Designing a minibinder against Cu-Zn superoxide dismutase

How does a small protein hold on to a surface where oily and charged groups lie side by side? That is the problem posed by this site on Cu-Zn superoxide dismutase, which consists mostly of loops, along with a few strand residues. Its aromatic and aliphatic side chains offer surface to bury, while its acidic groups and exposed backbone need partners if they are to give up water. All structures and binding effects described here are computed, and none has been measured.

The target sequence: MKQWIIAALAGCSALAVQAETLSVEVNAVTAQGIGESVGNVKIETSDYGLVFRPELSGLQPGAHGFHLHAKGSCEPAEVDGKPTAAGAATGHWDPKNSGKHGEPWGDGHMGDLPALFVDSEGKASQPVLAPRLKSLGDIKGLALMVHQGGDNHADHPQPLGGGGARVACGVIE

The starting binder, 79 residues long: QSILDLLGLFSEEELEKYGVYNFKLFGLTPEEQLEKIKEASSKYYNSEPAKEKGHVIIQFDLEDKNGKIISFPMIKKIR

Substitutions are always in the binder, and each mutant is compared with the parent, the best design up to that point.

The binder's K65 forms a salt bridge from a loop to the target's D47, and its strand residue I75 rests on the target's F117. Would K65R+I75V tighten or loosen the grip? Neither, the prediction suggests, so the parent stays. Arginine keeps the positive charge and the salt bridge. Valine, one carbon shorter than isoleucine, leaves F117 and only grazes the target's A63, A115 and H153. The pair of conservative changes appears to be tolerated.

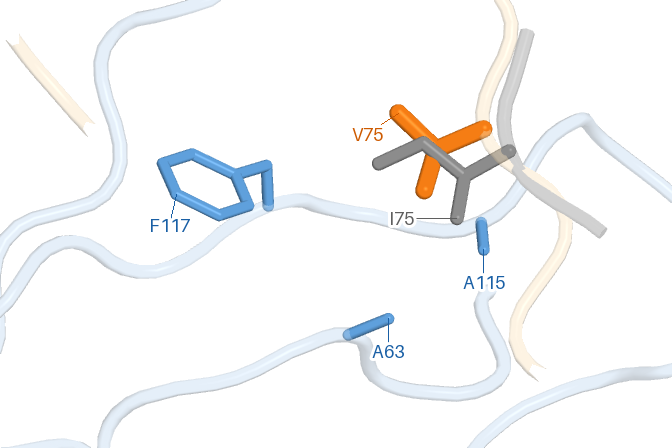
I75V near the target's A63, A115 and F117, with the old side chain in gray, the new one in orange and target residues in blue. Only one of the repeated predictions is pictured each time, with dashes for its possible hydrogen bonds; the text goes by what most predictions agree on, which may be fewer bonds.

Neither L28, in a binder loop, nor I70, on a strand, has a lasting contact with the target. Is L28F+I70F a gain, a loss or a wash? A predicted wash, and neither substitution is kept. F28 still finds no partner, while F70 lies against the target's Y48. Aromatic rings often pack well together, but this added contact brings no evident benefit.

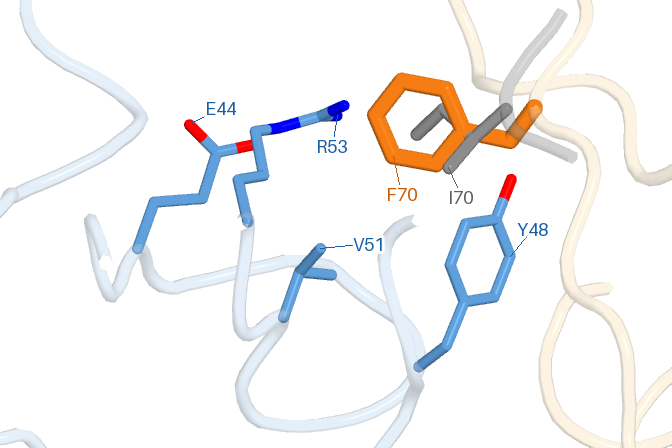
I70F with the target's E44, Y48, V51 and R53.

The binder's helical L34 sits against the target's W105 and P131, and its strand residue F72 against the target's L129. Is L34V+F72I bad news for binding? Yes, predicted binding suffers, and the mutant is dropped. It has no reliable placement on the target, so its contacts cannot be read. Both replacements are smaller and branch close to the backbone, which may leave hydrophobic surface poorly covered, though either could be responsible.

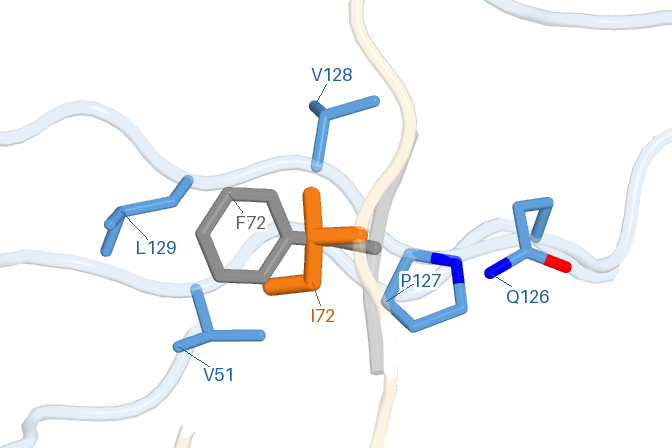
F72I with the target's V51, Q126, P127, V128 and L129.

I37, on the same binder helix, leans on the target's W105, while the strand residue D64 just brushes the target's Y48. How would I37P+D64E change the interaction? It is predicted to weaken it, leaving the parent in place. No convincing bound arrangement emerges. Proline is the likelier cause, since it lacks the amide hydrogen that a helix needs, but the longer acid at position 64 is not tested separately.

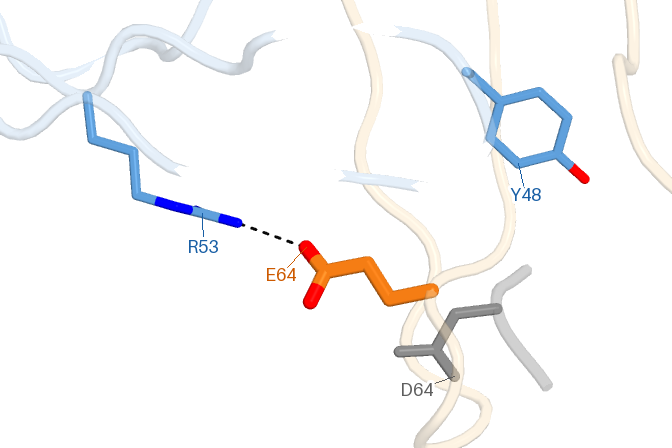
D64E beside the target's Y48 and R53.

The binder's K76 lies on a strand, against the target's H153. Should we expect K76M to boost binding? No, expect a decline, and the lysine stays. How the mutant would sit on the target is uncertain. Methionine has a similar reach but no charge, so lysine's positive tip may matter near a target loop that carries the acidic D151. The parent shows no salt bridge there to confirm this.

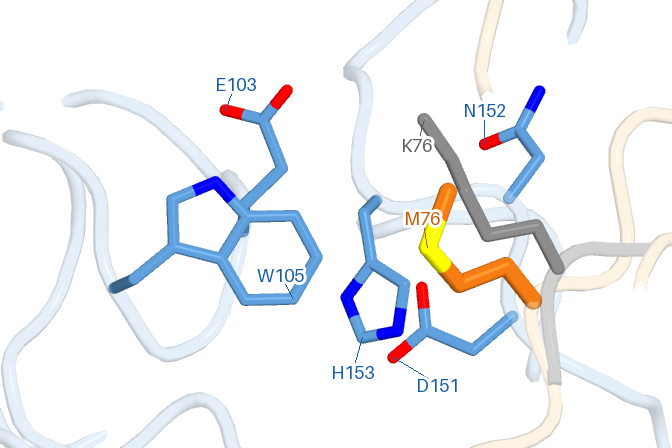
K76M with the target's E103, W105, D151, N152 and H153.

L4, on the binder's first helix, touches the target's Q126, and K65 pairs with the target's D47. Would L4F+K65Y tighten or loosen the hold? Loosen it, by the prediction, so it is set aside. The mutant settles into no dependable position. Unlike arginine, tyrosine cannot form a salt bridge with D47, which is a plausible cost, although the bulkier F4 could also interfere.

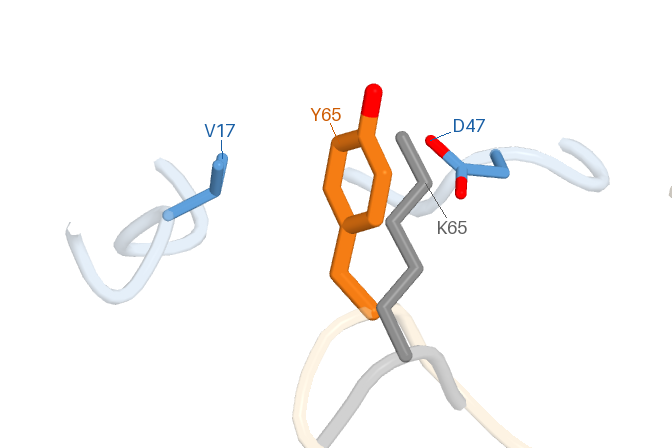
K65Y with the target's V17 and D47.

The binder's I37 contacts the target's W105, and its P73 sits in a strand next to the target's Q126. Is I37Y+P73I a gain, a loss or a wash? A large predicted gain, and this mutant becomes the parent. Y37 lays a broad ring against W105. I73 keeps the contact with Q126 and adds a backbone-to-backbone hydrogen bond with the target's P127.

Replacing proline frees a backbone NH, and isoleucine suits a strand, so the binder can probably pair more closely with this stretch of the target. Elsewhere, the binder's F72 now reaches the target's V128, I70 meets the target's Y48, and K65 adds a hydrogen bond to the target's D47 that involves the backbone. The two substitutions arrive together, so neither can claim the gain alone.

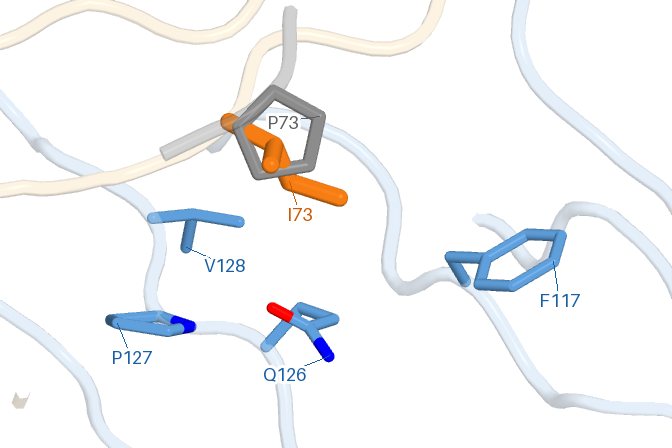
P73I with the target's F117, Q126, P127 and V128.

In this parent, the strand residue E63 is linked to the target's Y48 by a backbone hydrogen bond, and F72 covers the target's P127, V128 and L129. Is E63F+F72A bad news? Yes, predicted binding suffers badly, and the parent is retained. No trustworthy complex is obtained. Alanine removes the ring from a hydrophobic patch, which would fit the earlier result with F72I, but the change at position 63 could be damaging in its own right.

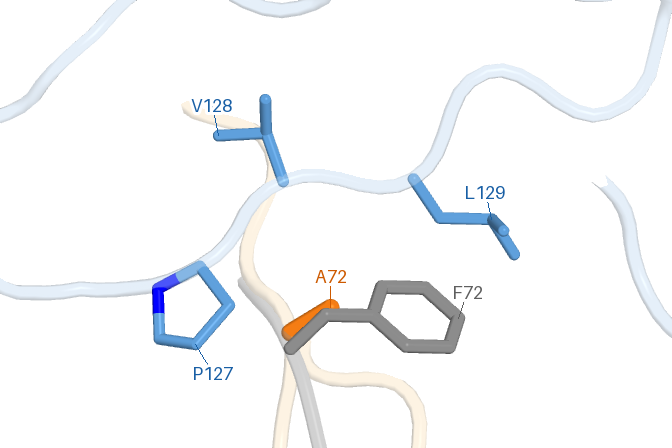
F72A with the target's P127, V128 and L129.

How would E63H alone, at the binder residue hydrogen-bonded to the target's Y48, change the interaction? It is predicted to weaken it greatly, so glutamate stays. The mutant cannot be placed with any certainty. A backbone bond does not obviously require glutamate, so the contacts leave this result unexplained. It does show that position 63 is sensitive, and that the previous loss cannot simply be assigned to F72A.

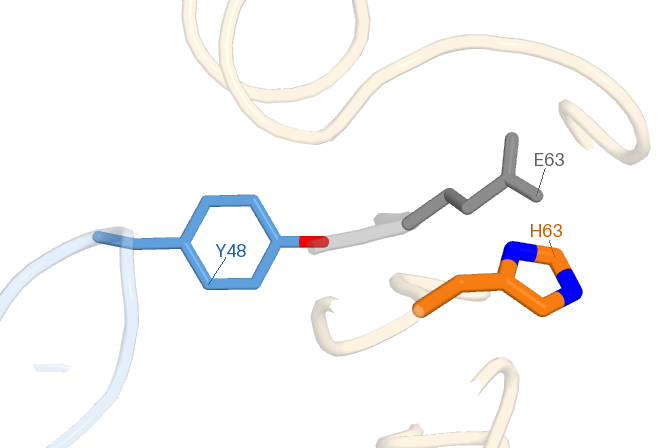
E63H beside the target's Y48.

The binder's helical P30 now rests on the target's Y48, while K65 holds the target's D47 by a salt bridge and a backbone hydrogen bond. Should we expect a boost from P30F+K65T? No, a decline is predicted, and the mutant is discarded. F30 contacts the target's P131 instead, T65 scarcely reaches D47, and the binder's I70 loses Y48. The binder's K77 gains some packing on the target's D151. Weaker anchoring at D47 and Y48 is a likely explanation, with the share of each substitution unknown.

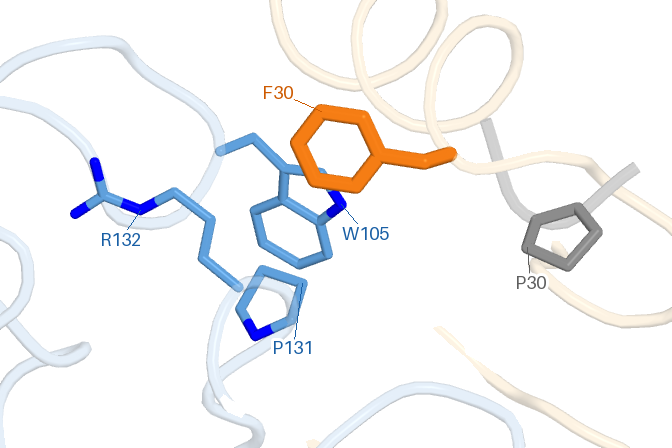
P30F with the target's W105, P131 and R132, the old binder overlaid on the new pose.

Q1, at the binder's tip, has no regular partner, and L34 touches the target's P131. Would Q1T+L34A tighten or loosen the grip? Loosen it sharply, in the model, so neither change goes forward. T1 remains free, A34 barely reaches the target's W105, and the binder shifts. Its P30 and Q33 lose their contacts with the target's Y48 and its K38 leaves W105, while its Y37 picks up the target's E103. Leucine's bulk may be what seats this helix, a reading that also fits the mutant containing L34V.

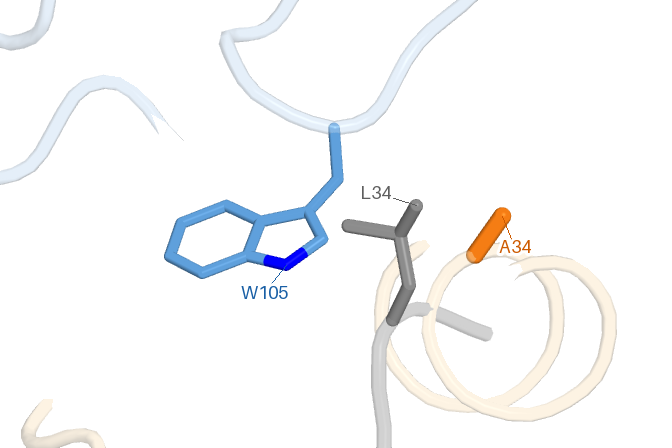
L34A near the target's W105, the old binder overlaid on the new pose.

Neither L9, on the binder's first helix, nor N22, on its first strand, keeps up a contact with the target. Is L9K+N22D a gain, a loss or a wash? A predicted gain, making this the new parent. K9 lightly touches the target's S125 and Q126, and D22 has no steady contact. Lysine may suit that polar edge better than leucine, but such faint contacts do not explain the improvement, and either substitution could contribute.

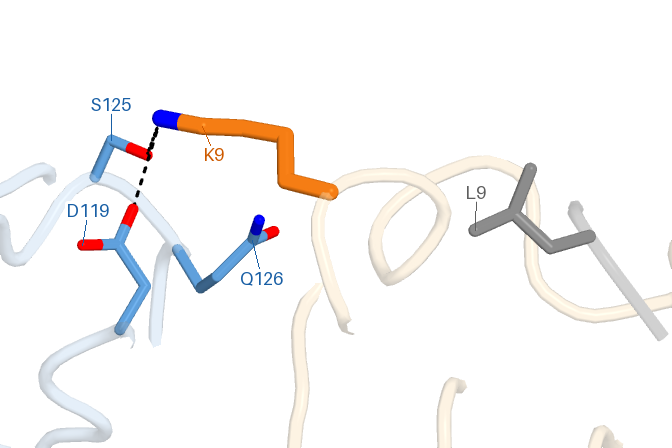
L9K with the target's D119, S125 and Q126, the old binder overlaid on the new pose.

The binder's helical S41 lies against the target's W105. Its strand residue K77 touches the target's N152 and shares a backbone hydrogen bond with the target's D151. Is S41A+K77R bad news for binding? Yes, predicted binding falls, and the parent stands. A41 still meets W105, and R77 keeps the backbone bond but loses N152. The binder's M74 also comes away from the target's P104 and P114. Arginine's broad tip may fit this loop less well, though this pair alone cannot settle the cause.

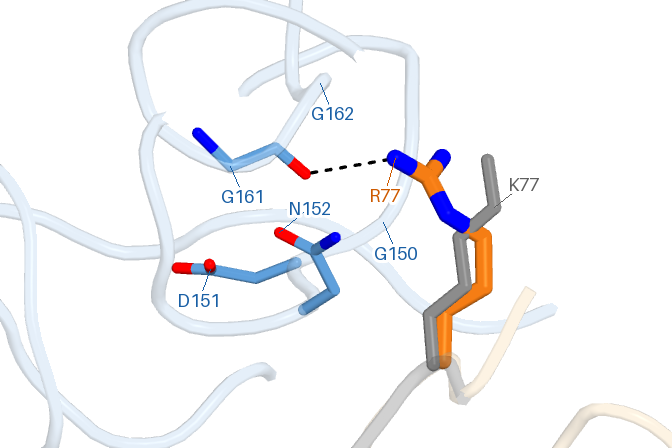
K77R with the target's G150, D151, N152, G161 and G162.

H55, on a binder strand, has no stable target contact, and K77 sits against the target's D151 and N152. How would H55Y+K77R change the interaction? It is predicted to weaken it severely, and the mutant is rejected. Y55 reaches the target's A63, while R77 keeps its backbone bond and packs against the target's G150 and D151 in place of N152. The binder's K76 also loses N152, and its L6 loses a hydrogen bond to the target's Q126 and contact with P127. Suspicion of R77 grows, although Y55 may add a cost of its own.

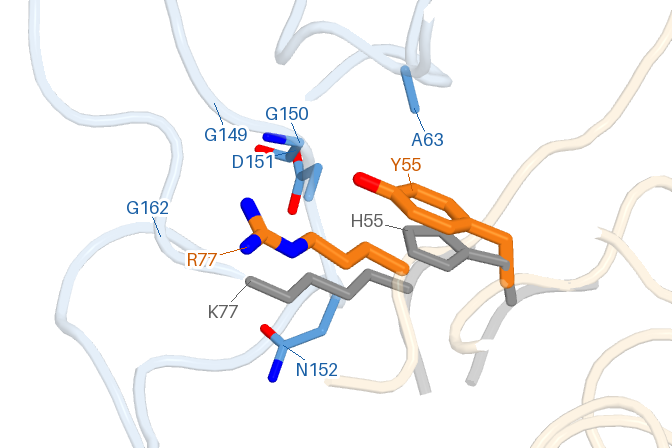
H55Y+K77R with the target's A63, G149, G150, D151, N152 and G162.

The binder's S41 touches the target's W105, and its I70 the target's Y48. Should we expect S41L+I70Y to boost binding? No, the prediction is a decline, so the parent is unchanged. L41 stays on W105, but Y70 trades Y48 for the target's S46 and V51. Other contacts rearrange: the binder's K68 gains a salt bridge with the target's E44, while its L6 and E14 lose hydrogen bonds to the target's Q126 and S120. Leucine may be too large beside the tryptophan, or tyrosine may be a poor fit at position 70.

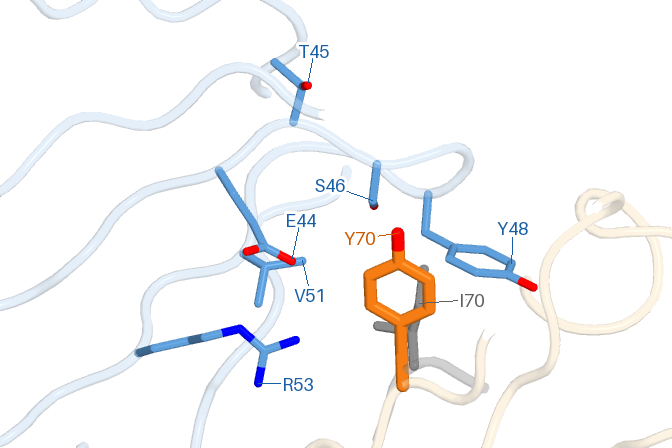
I70Y with the target's E44, T45, S46, Y48, V51 and R53.

Would S41A alone, where the binder's serine meets the target's W105, tighten or loosen the grip? Tighten it, the model says, and the substitution is kept. A41 remains against W105. The binder's Y45 gains contact with the target's H153, its Q1 hydrogen-bonds to the target's Q126, and its L6 moves from the target's Q126 and P127 backbone region toward F117. The binder's E14 loses its bond to the target's S120, as in the previous mutant, so that loss need not be harmful.

Alanine favors a helix and offers the tryptophan a small nonpolar surface, which may explain the benefit. The result also identifies K77R as the harmful partner in S41A+K77R.

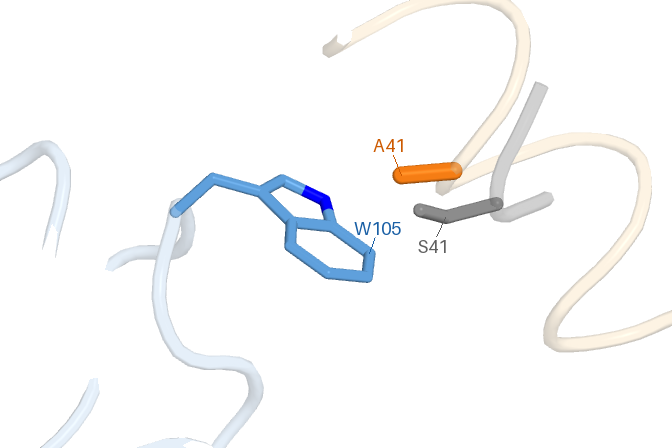
S41A against the target's W105.

The best design overall carries L9K+N22D+I37Y+S41A+P73I. Its predicted binding is far better than that of the starting binder, and its interface is modelled with confidence.

Its sequence: QSILDLLGKFSEEELEKYGVYDFKLFGLTPEEQLEKYKEAASKYYNSEPAKEKGHVIIQFDLEDKNGKIISFIMIKKIR

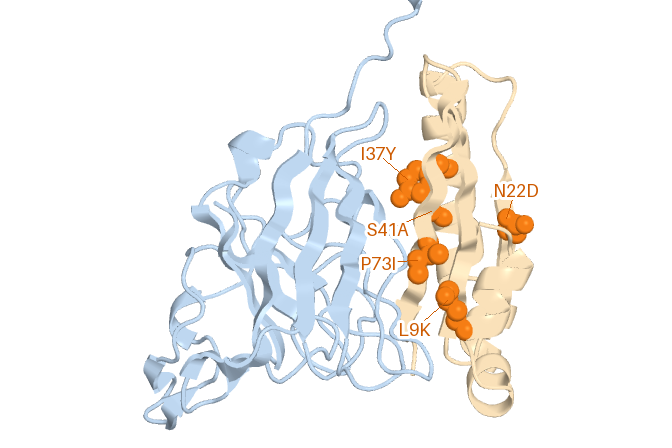
The final complex, with the target in pale blue, the binder in pale orange and the side chains that differ from the start as orange spheres.

What, then, does this target want from a binder? The predictions favor hydrophobic cover over the target's W105 and its stretch from P127 to P131. In the final model, the binder's A41, Y45 and M74 meet W105, Y37 lies on L129 and P131, and F72 spans P127 to L129. Small alanine at 41 has direct support, while the case for rings at 37 and 72 comes from paired substitutions. The target's Y48 is surrounded by the binder's P30, Q33, L34, L62 and I70, and the target's F117 by the binder's L6, K9, F10 and I75.

The predictions also favor backbone pairing, from a strand-forming residue such as isoleucine at binder position 73 to the target's P127, and from K77 to the target's D151. They favor a positive side chain at position 65 facing the target's D47, along with glutamate at 63 and lysine at both 76 and 77. K9 and D22 help as a pair, for reasons that remain unclear.

The clearest changes to avoid are E63H, K76M and K77R. With less certainty, the predictions also disfavor shrinking L34 or F72, removing the charge at 65, and putting proline at 37 in the helix that faces the target.